# Design review: a minibinder against a bacterial transcriptional regulator

The binder covered a largely hydrophobic surface of the target, a bacterial transcriptional regulator. This surface ran from the N-terminal tail along the first helix to the start of the next, and took in part of the C-terminal helix. The binder, 63 residues long, laid two helices and their connecting loop across it.

Target sequence: MKLKYVRESEVLKALAHPVRLQMVEIITSLREDECSVSTIQKKLGMPQSTVSQHLQILRNKGIIEGNKRKAAICYRVKDRYAKEILRMLTGS

Starting binder: SRRERLQERAIDLMERAAEILERKSVSEADRERVRSLLSTAARALSALDNGDEDRAEAELDAQ

The predicted pose of the binder on its target:
């Protein structure tokens, strides 16, 4: 029998990190004109290398996506289980 | 700090939920436990965002 909830578990484990959870929460709150890495870095208050490392983890796991917009990459949450977890965390 | 310890407790609930989902067999009781753990973590983290550490601790203690 194959494991049924592998994707859900992978998403939960990726979000079960203080920086990554707050990062995804910030990304969800950003408007289109605010979606850059520098905005995320400013809101987190962490070194650029740390922010980039966690963004890459989330992107590699398919939780967020980056889309080129003008001169910047715009991040948004794309994974539906991650969206559901965030909805529960924000009380929506 | 107290905020950091409470945040860590909420994150631990999410890790426990992930471990349940990794089991070879996940029963309906297991799924309800996952929903309960996530709901509690969500309420605790929301309380911390509002600066209400007492409420966050009460939510976590209920687990």
């Amino acid at each position: 029998m194959k494991l049924k909830y592998v994707r859900e578990s992978e998403v939960l484990k990726a979000l079960a990190h203080p920086v990554r959870l707050q990062m995804v929460e910030i990304i969800t709150s950003l408007r289109e004109d605010e979606c850059s890495v520098s905005t995320i870095q400013k809101k987190l208050g962490m070194p650029q290398s740390t922010v980039s490392q966690h963004l890459q983890i989330l992107r590699n796991k398919g939780i967020i996506e980056g889309n080129k917009r003008k001169a910047a990459i715009c991040y948004r949450v794309k994974d539906r289980y991650a969206k559901e977890i965030l909805r529960m965390l924000t009380g929506s | 700090s107290r905020r950091e310890r409470l945040q860590e407790r909420a994150i631990d609930l999410m890790e426990r939920a992930a471990e349940i989902l990794e089991r070879k067999s996940v029963s309906e009781a297991d799924r309800e436990r996952v929903r309960s753990l996530l709901s509690t973590a969500a309420r605790a983290l929301s309380a911390l965002d509002n600066g209400d550490e007492d409420r966050a601790e009460a939510e976590l203690d209920a687990q």

All structures and binding outcomes here were computed, not measured. Each mutant was built on the incumbent, the best design at that point, and compared with it. Mutations always refer to binder residues.

## 1. A18L

A18L was predicted to be a strongly affinity-reducing change. Binder A18, in helix 1, had rested against target L12 and K13, with a backbone hydrogen bond to target S9. The mutant could not be placed reliably, suggesting that the helix lay too close to the target here to admit leucine.

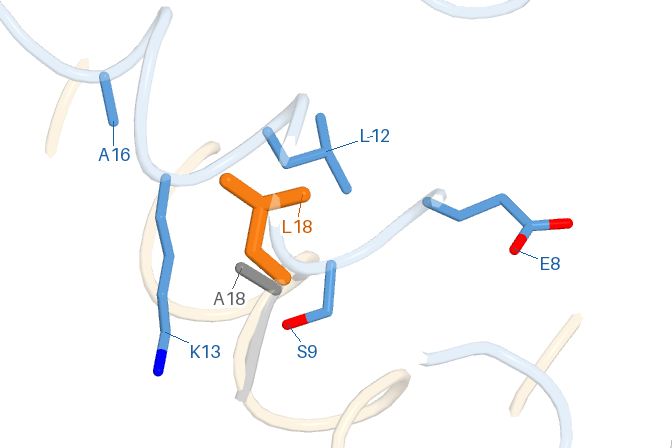
A18L laid onto the earlier pose near target S9, L12 and K13, with the old side chain gray, the new one orange and target residues blue. Dashes in these pictures mark polar contacts in a single prediction; the text counts only contacts that most of the models share.

## 2. I11W

According to the prediction, I11W bound the target worse than the incumbent. Binder I11, in helix 1, had leaned on target A16. The mutant's binding mode was uncertain, but the broad indole ring may have been too much for that spot.

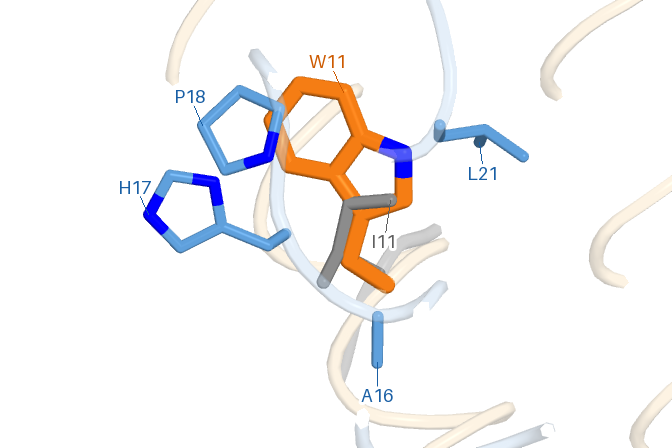
I11W beside target A16, H17 and P18.

## 3. S46D

S46D lowered the computed affinity. Binder S46, in helix 2, had no consistent partner, and the mutant gave no dependable structure, so contacts did not explain the loss. Aspartate's negative charge was one possible cause.

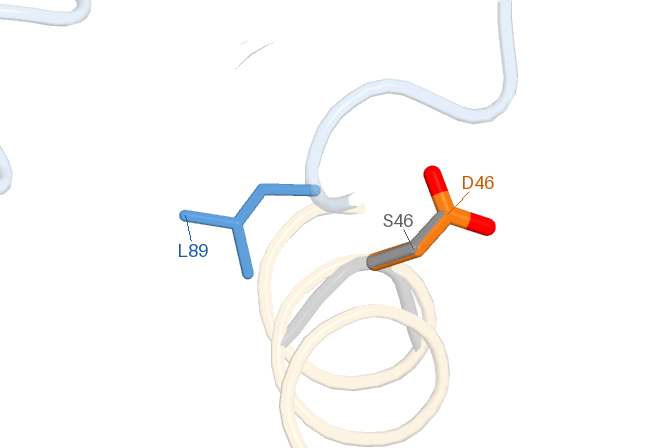
S46D superimposed on the earlier pose, with target L89.

## 4. L21I

For L21I, the predicted verdict was a severely impaired binder. Binder L21, in helix 1, had lain against target Y5, and with isoleucine the complex no longer had a well-defined arrangement. The two side chains are equally large and similarly hydrophobic, which pointed to a need for leucine's particular shape.

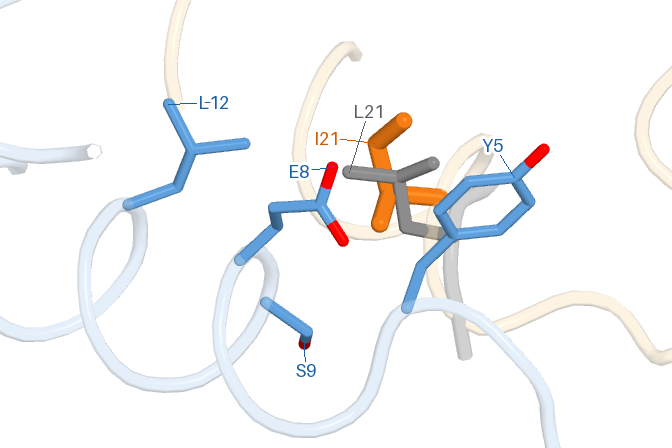
L21I with target Y5, E8, S9 and L12.

## 5. L45F

In the modelled complex, L45F was roughly affinity-neutral. Binder L45, in helix 2, had only grazed target L21, whereas phenylalanine made full contact with it. Elsewhere, binder R31 lost its hydrogen bond to target Y5, which may have offset the added packing. The starting design remained the incumbent.

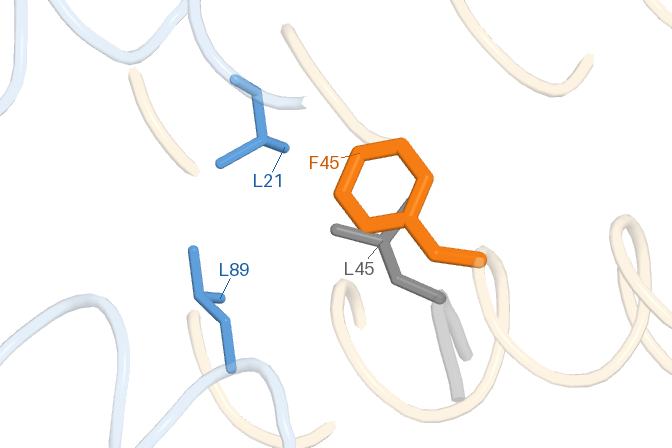
L45F next to target L21 and L89.

## 6. L21M

The L21M mutant was predicted to bind far worse than the incumbent. Where binder L21 had met target Y5, no contact could now be assigned with confidence. Methionine is hydrophobic but unbranched and flexible, so its failure also suggested that leucine's shape mattered.

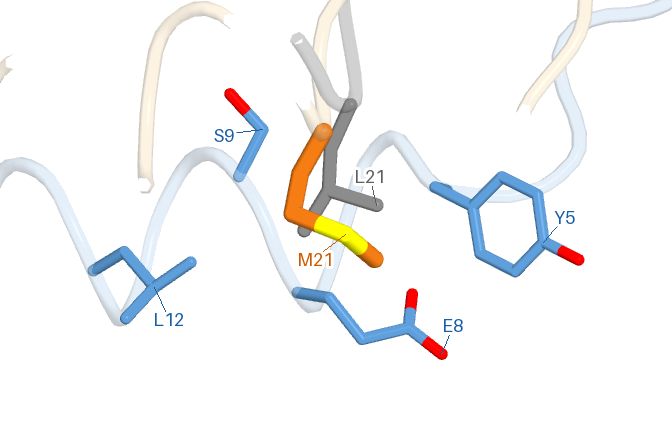
L21M among target Y5, E8, S9 and L12.

## 7. L38A

L38A reduced the expected affinity. Binder L38, in helix 2, had bridged target L12 and M88, which lie on different helices. The mutant's placement was unclear, but a lone methyl group probably left that hydrophobic space underfilled.

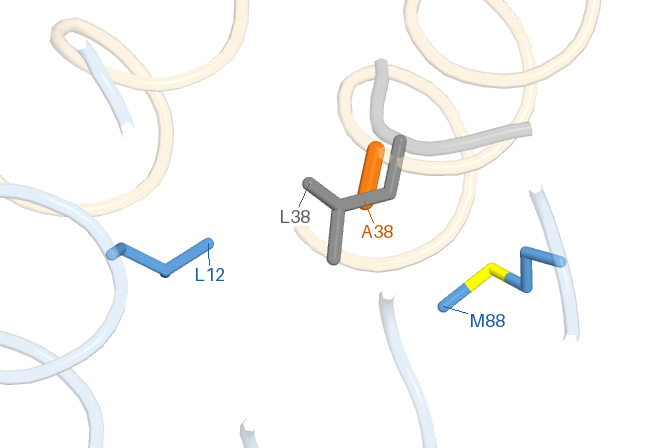
L38A with target L12 and M88.

## 8. L38W

The computed verdict on L38W was a much weaker binder. Tryptophan replaced the same leucine against target L12 and M88, and no credible complex emerged. Together with L38A, this implied a site suited to a medium-sized side chain, where excess bulk cost more than a gap.

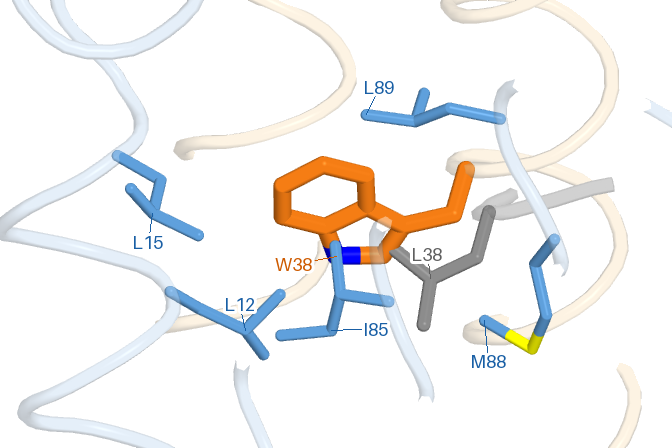
L38W amid target L12, L15, I85, M88 and L89.

## 9. A18F/R35A

A18F/R35A was predicted to cut affinity sharply. Binder A18 had sat close against target S9, L12 and K13, while binder R35, in helix 2, only brushed target M88. The mutant's orientation was unresolved. Crowding by phenylalanine would agree with A18L, although the pair did not separate that from the loss of arginine.

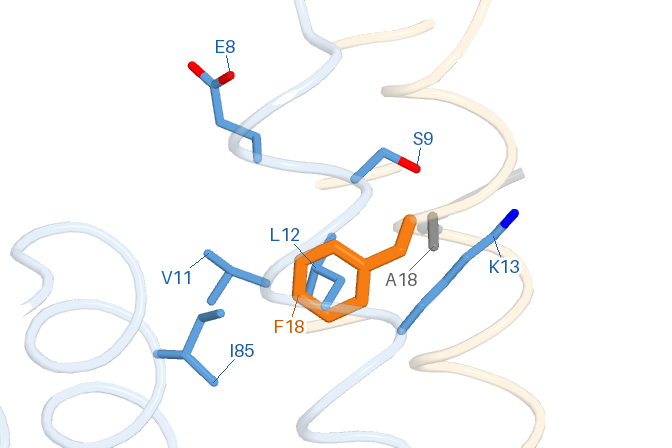
A18F laid over the earlier pose, near target S9, L12 and K13.

## 10. M14Q/L21Q

By the prediction, M14Q/L21Q bound much less well than the incumbent. Binder M14, in helix 1, had nestled against target L15 and L21, and binder L21 against target Y5. The mutant could not be positioned with any certainty. Both mutations put polar amides into hydrophobic contacts, where burial is costly, and either could have been responsible.

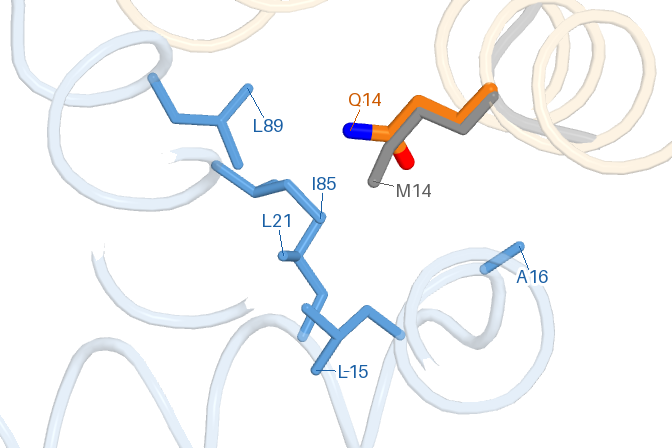
M14Q overlaid on the earlier pose, with target L15, A16 and L21.

## 11. E22Q/R35L

E22Q/R35L lowered the modelled affinity. Binder E22, in helix 1, had hydrogen-bonded to target S9 and formed a salt bridge with target K13, while binder R35 only skimmed target M88. No trustworthy structure resulted. Glutamine can hydrogen-bond but lacks the charge for a salt bridge, a plausible cause that could not be disentangled from R35L.

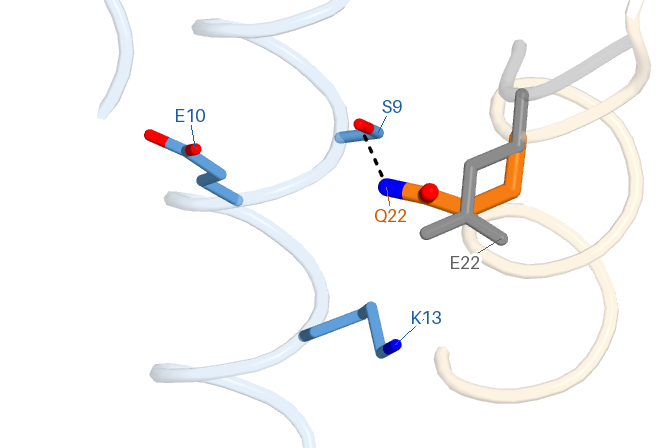
E22Q facing target S9, E10 and K13.

## 12. L21H

L21H was judged computationally to be an impaired binder. Binder L21's contact with target Y5 gave way to an ill-defined interface. Histidine cost less than isoleucine or methionine had, for reasons the contacts did not reveal, but its flat, polar ring apparently could not reproduce leucine's fit either.

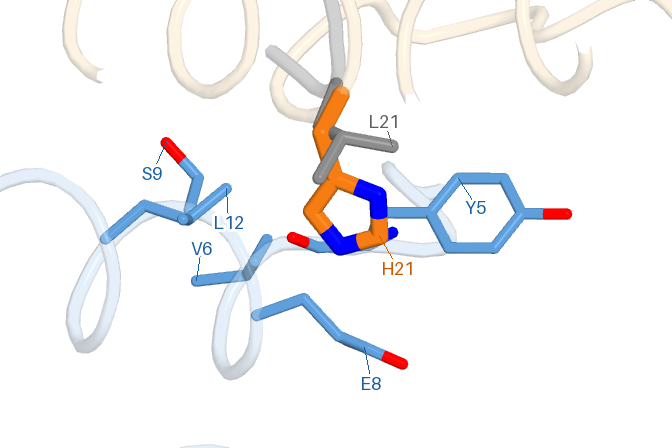
L21H placed on the earlier pose beside target Y5, E8, S9 and L12.

## 13. M14V/A42Q

For the modelled complex, M14V/A42Q was affinity-reducing. Binder M14 had reached target L15 and L21, and binder A42, in helix 2, had touched target L89. How the mutant would sit was uncertain. Valine may have been too short, or glutamine too large and polar beside a leucine, and neither was tested alone.

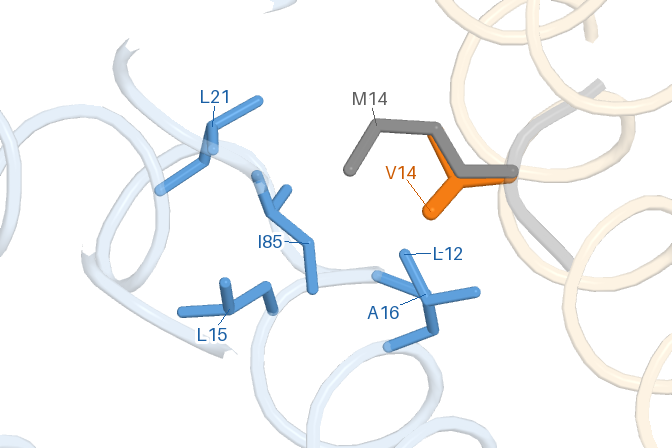
M14V with target L12, L15, A16 and L21.

## 14. S46K

The S46K mutant was predicted to bind better than the incumbent, and replaced it. Binder S46 had lacked a steady contact, and lysine only just reached target T90, too little to explain the gain. Since aspartate had hurt here, a preference for positive charge was plausible, as was lysine's greater tendency to form a helix.

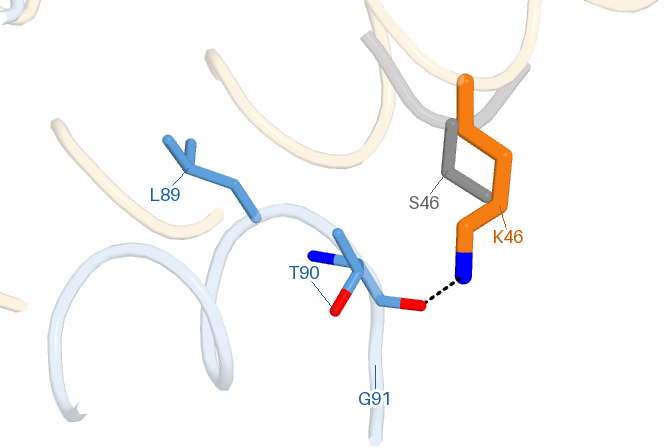
S46K near target L89, T90 and G91.

## 15. E15R

E15R raised the computed affinity substantially. In the incumbent, binder E15, in helix 1, had made only glancing contact with target A16. Arginine formed a hydrogen bond to that residue's backbone. A backbone carbonyl can accept a hydrogen bond from arginine but not from a charged glutamate, which probably contributed to the gain. The mutation was carried forward with S46K.

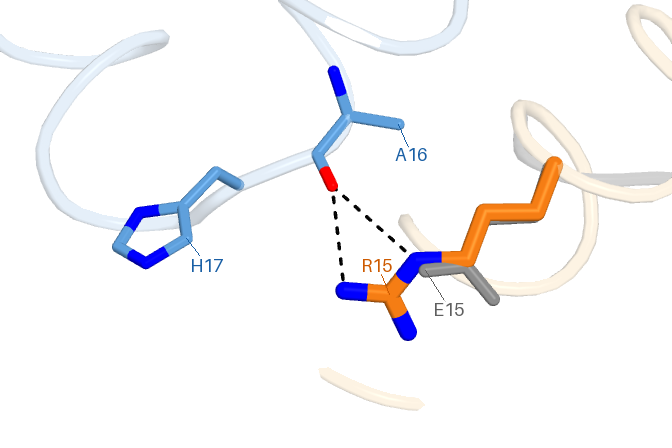
E15R alongside target A16 and H17.

## 16. L45F/D49K

The predicted verdict on L45F/D49K was an improved binder, and it became the incumbent. Binder L45 had grazed target L21 and L89, and phenylalanine settled against both. Binder D49, in helix 2, had lain near the like-charged target E25, and lysine removed that pairing without finding a steady partner. Meanwhile binder M14 gave up target L12 and L21 and gained target L89.

Relief of repulsion and fuller packing could both have helped. L45F alone had been neutral, but on an earlier background, so the credit could not go to D49K alone.

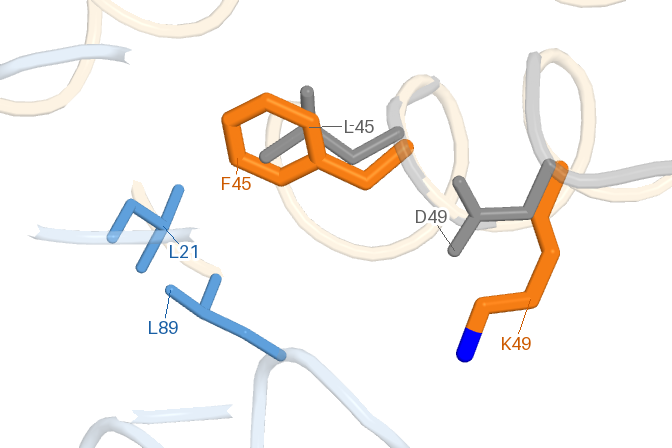
L45F/D49K with target L21 and L89.

## 17. I11V/R15G

I11V/R15G was computed to be a strongly affinity-reducing change. Valine kept binder I11's contacts with target A16 and P18, but glycine lost binder R15's hydrogen bond and scarcely touched target A16. Binder A42 also lost target M88, while binder M14 regained target L21 and binder K24 picked up target M1. The missing hydrogen bond and glycine's tendency to loosen helices were the likelier causes, though I11V could not be cleared.

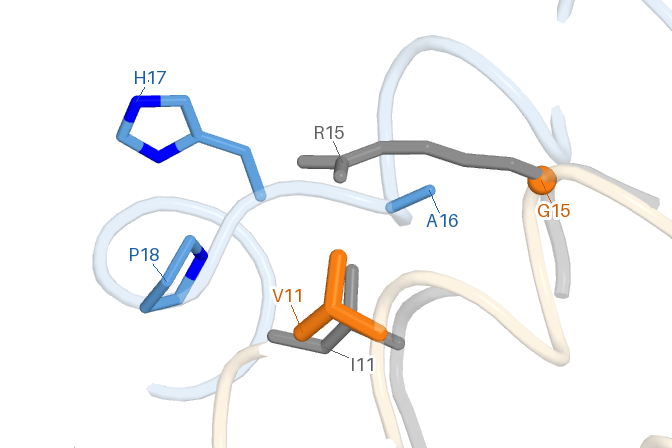
I11V/R15G beside target A16, H17 and P18.

## 18. A17F

According to the prediction, A17F bound far more weakly than the incumbent. Binder A17, in helix 1, had been at the very edge of contact with target L12, and the mutant had no reliable binding mode. That light contact evidently did not mean spare room: the ring may have crowded the target or the binder's own helices.

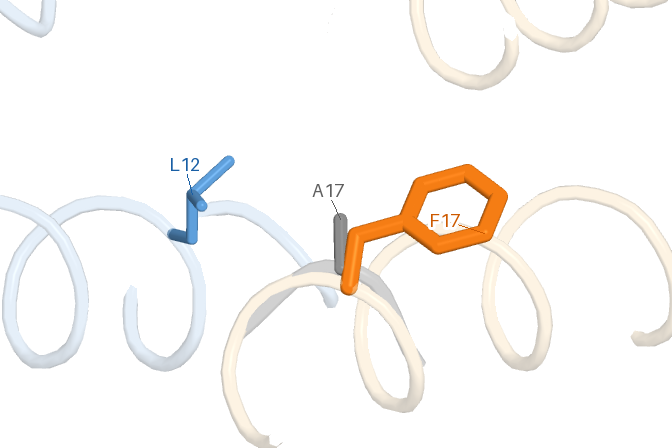
A17F next to target L12.

## 19. L21E

L21E greatly lowered the expected affinity. In the incumbent, binder L21 had fitted against target Y5, E8 and S9, and with glutamate the interface could not be defined. Like the other replacements, glutamate lacked leucine's shape, and it probably also brought a negative charge close to target E8.

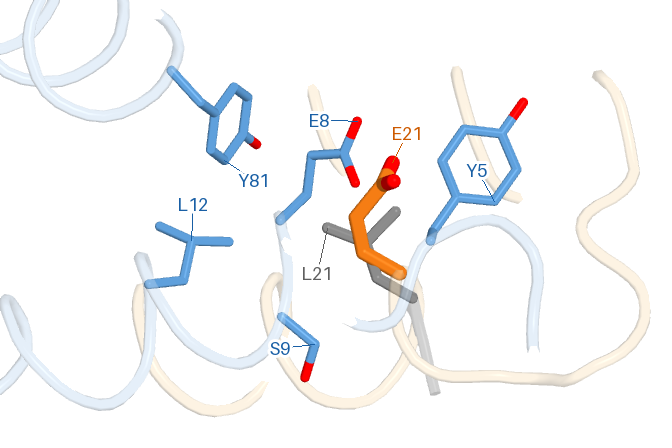
L21E set onto the earlier pose, with target Y5, E8, S9 and L12.

## The resulting design

The best design was the incumbent from mutant 16, which carried E15R/L45F/S46K/D49K. It was predicted to bind far better than the start, with a confidently modelled interface.

Final binder: SRRERLQERAIDLMRRAAEILERKSVSEADRERVRSLLSTAARAFKALKNGDEDRAEAELDAQ

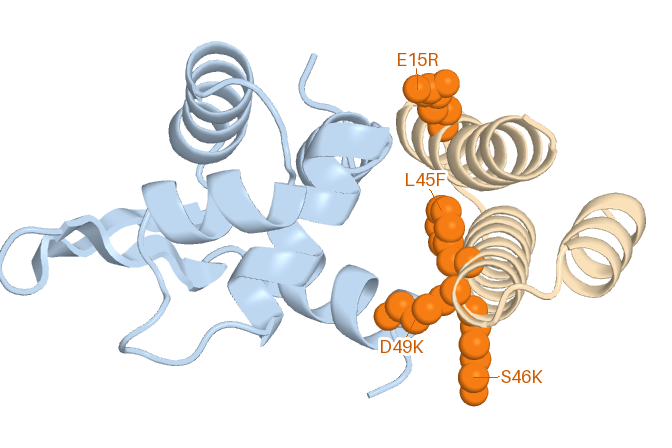
The whole final complex, with the target pale blue, the binder pale orange and the side chains that differ from the start as orange spheres.

## What the predictions favored

The target favored closely fitted hydrophobic side chains. Binder position 21 needed leucine against target Y5, E8 and S9, and every replacement tried lowered predicted binding. Leucine also suited binder position 38, against target L12 and M88, better than a much smaller or larger residue. Binder positions 17 and 18, by the target's first helix, favored alanine.

The remaining packing rested on weaker evidence. Binder I11 covered target A16 and P18, and was preferred to tryptophan. Binder M14 lay against target L15, A16 and L89, and binder A42 against target M88 and L89, but both were changed only in pairs. Binder F45 reached target L21 and L89, yet helped only in combination. Binder K24, V26 and R31 met the target's N-terminal tail and went untested.

Among polar residues, the clearest preference was arginine at binder position 15, hydrogen-bonded to the backbone of target A16. Lysine was favored at binder position 46 and, alongside F45, at 49. Positive charge was not a general rule, since binder E22 paired with target S9 and K13 and appeared worth keeping.

The predictions argued against extra bulk at binder positions 11, 17, 18 and 38, polar residues in the hydrophobic contacts, and acidic residues at binder positions 15, 21, 46 and probably 49.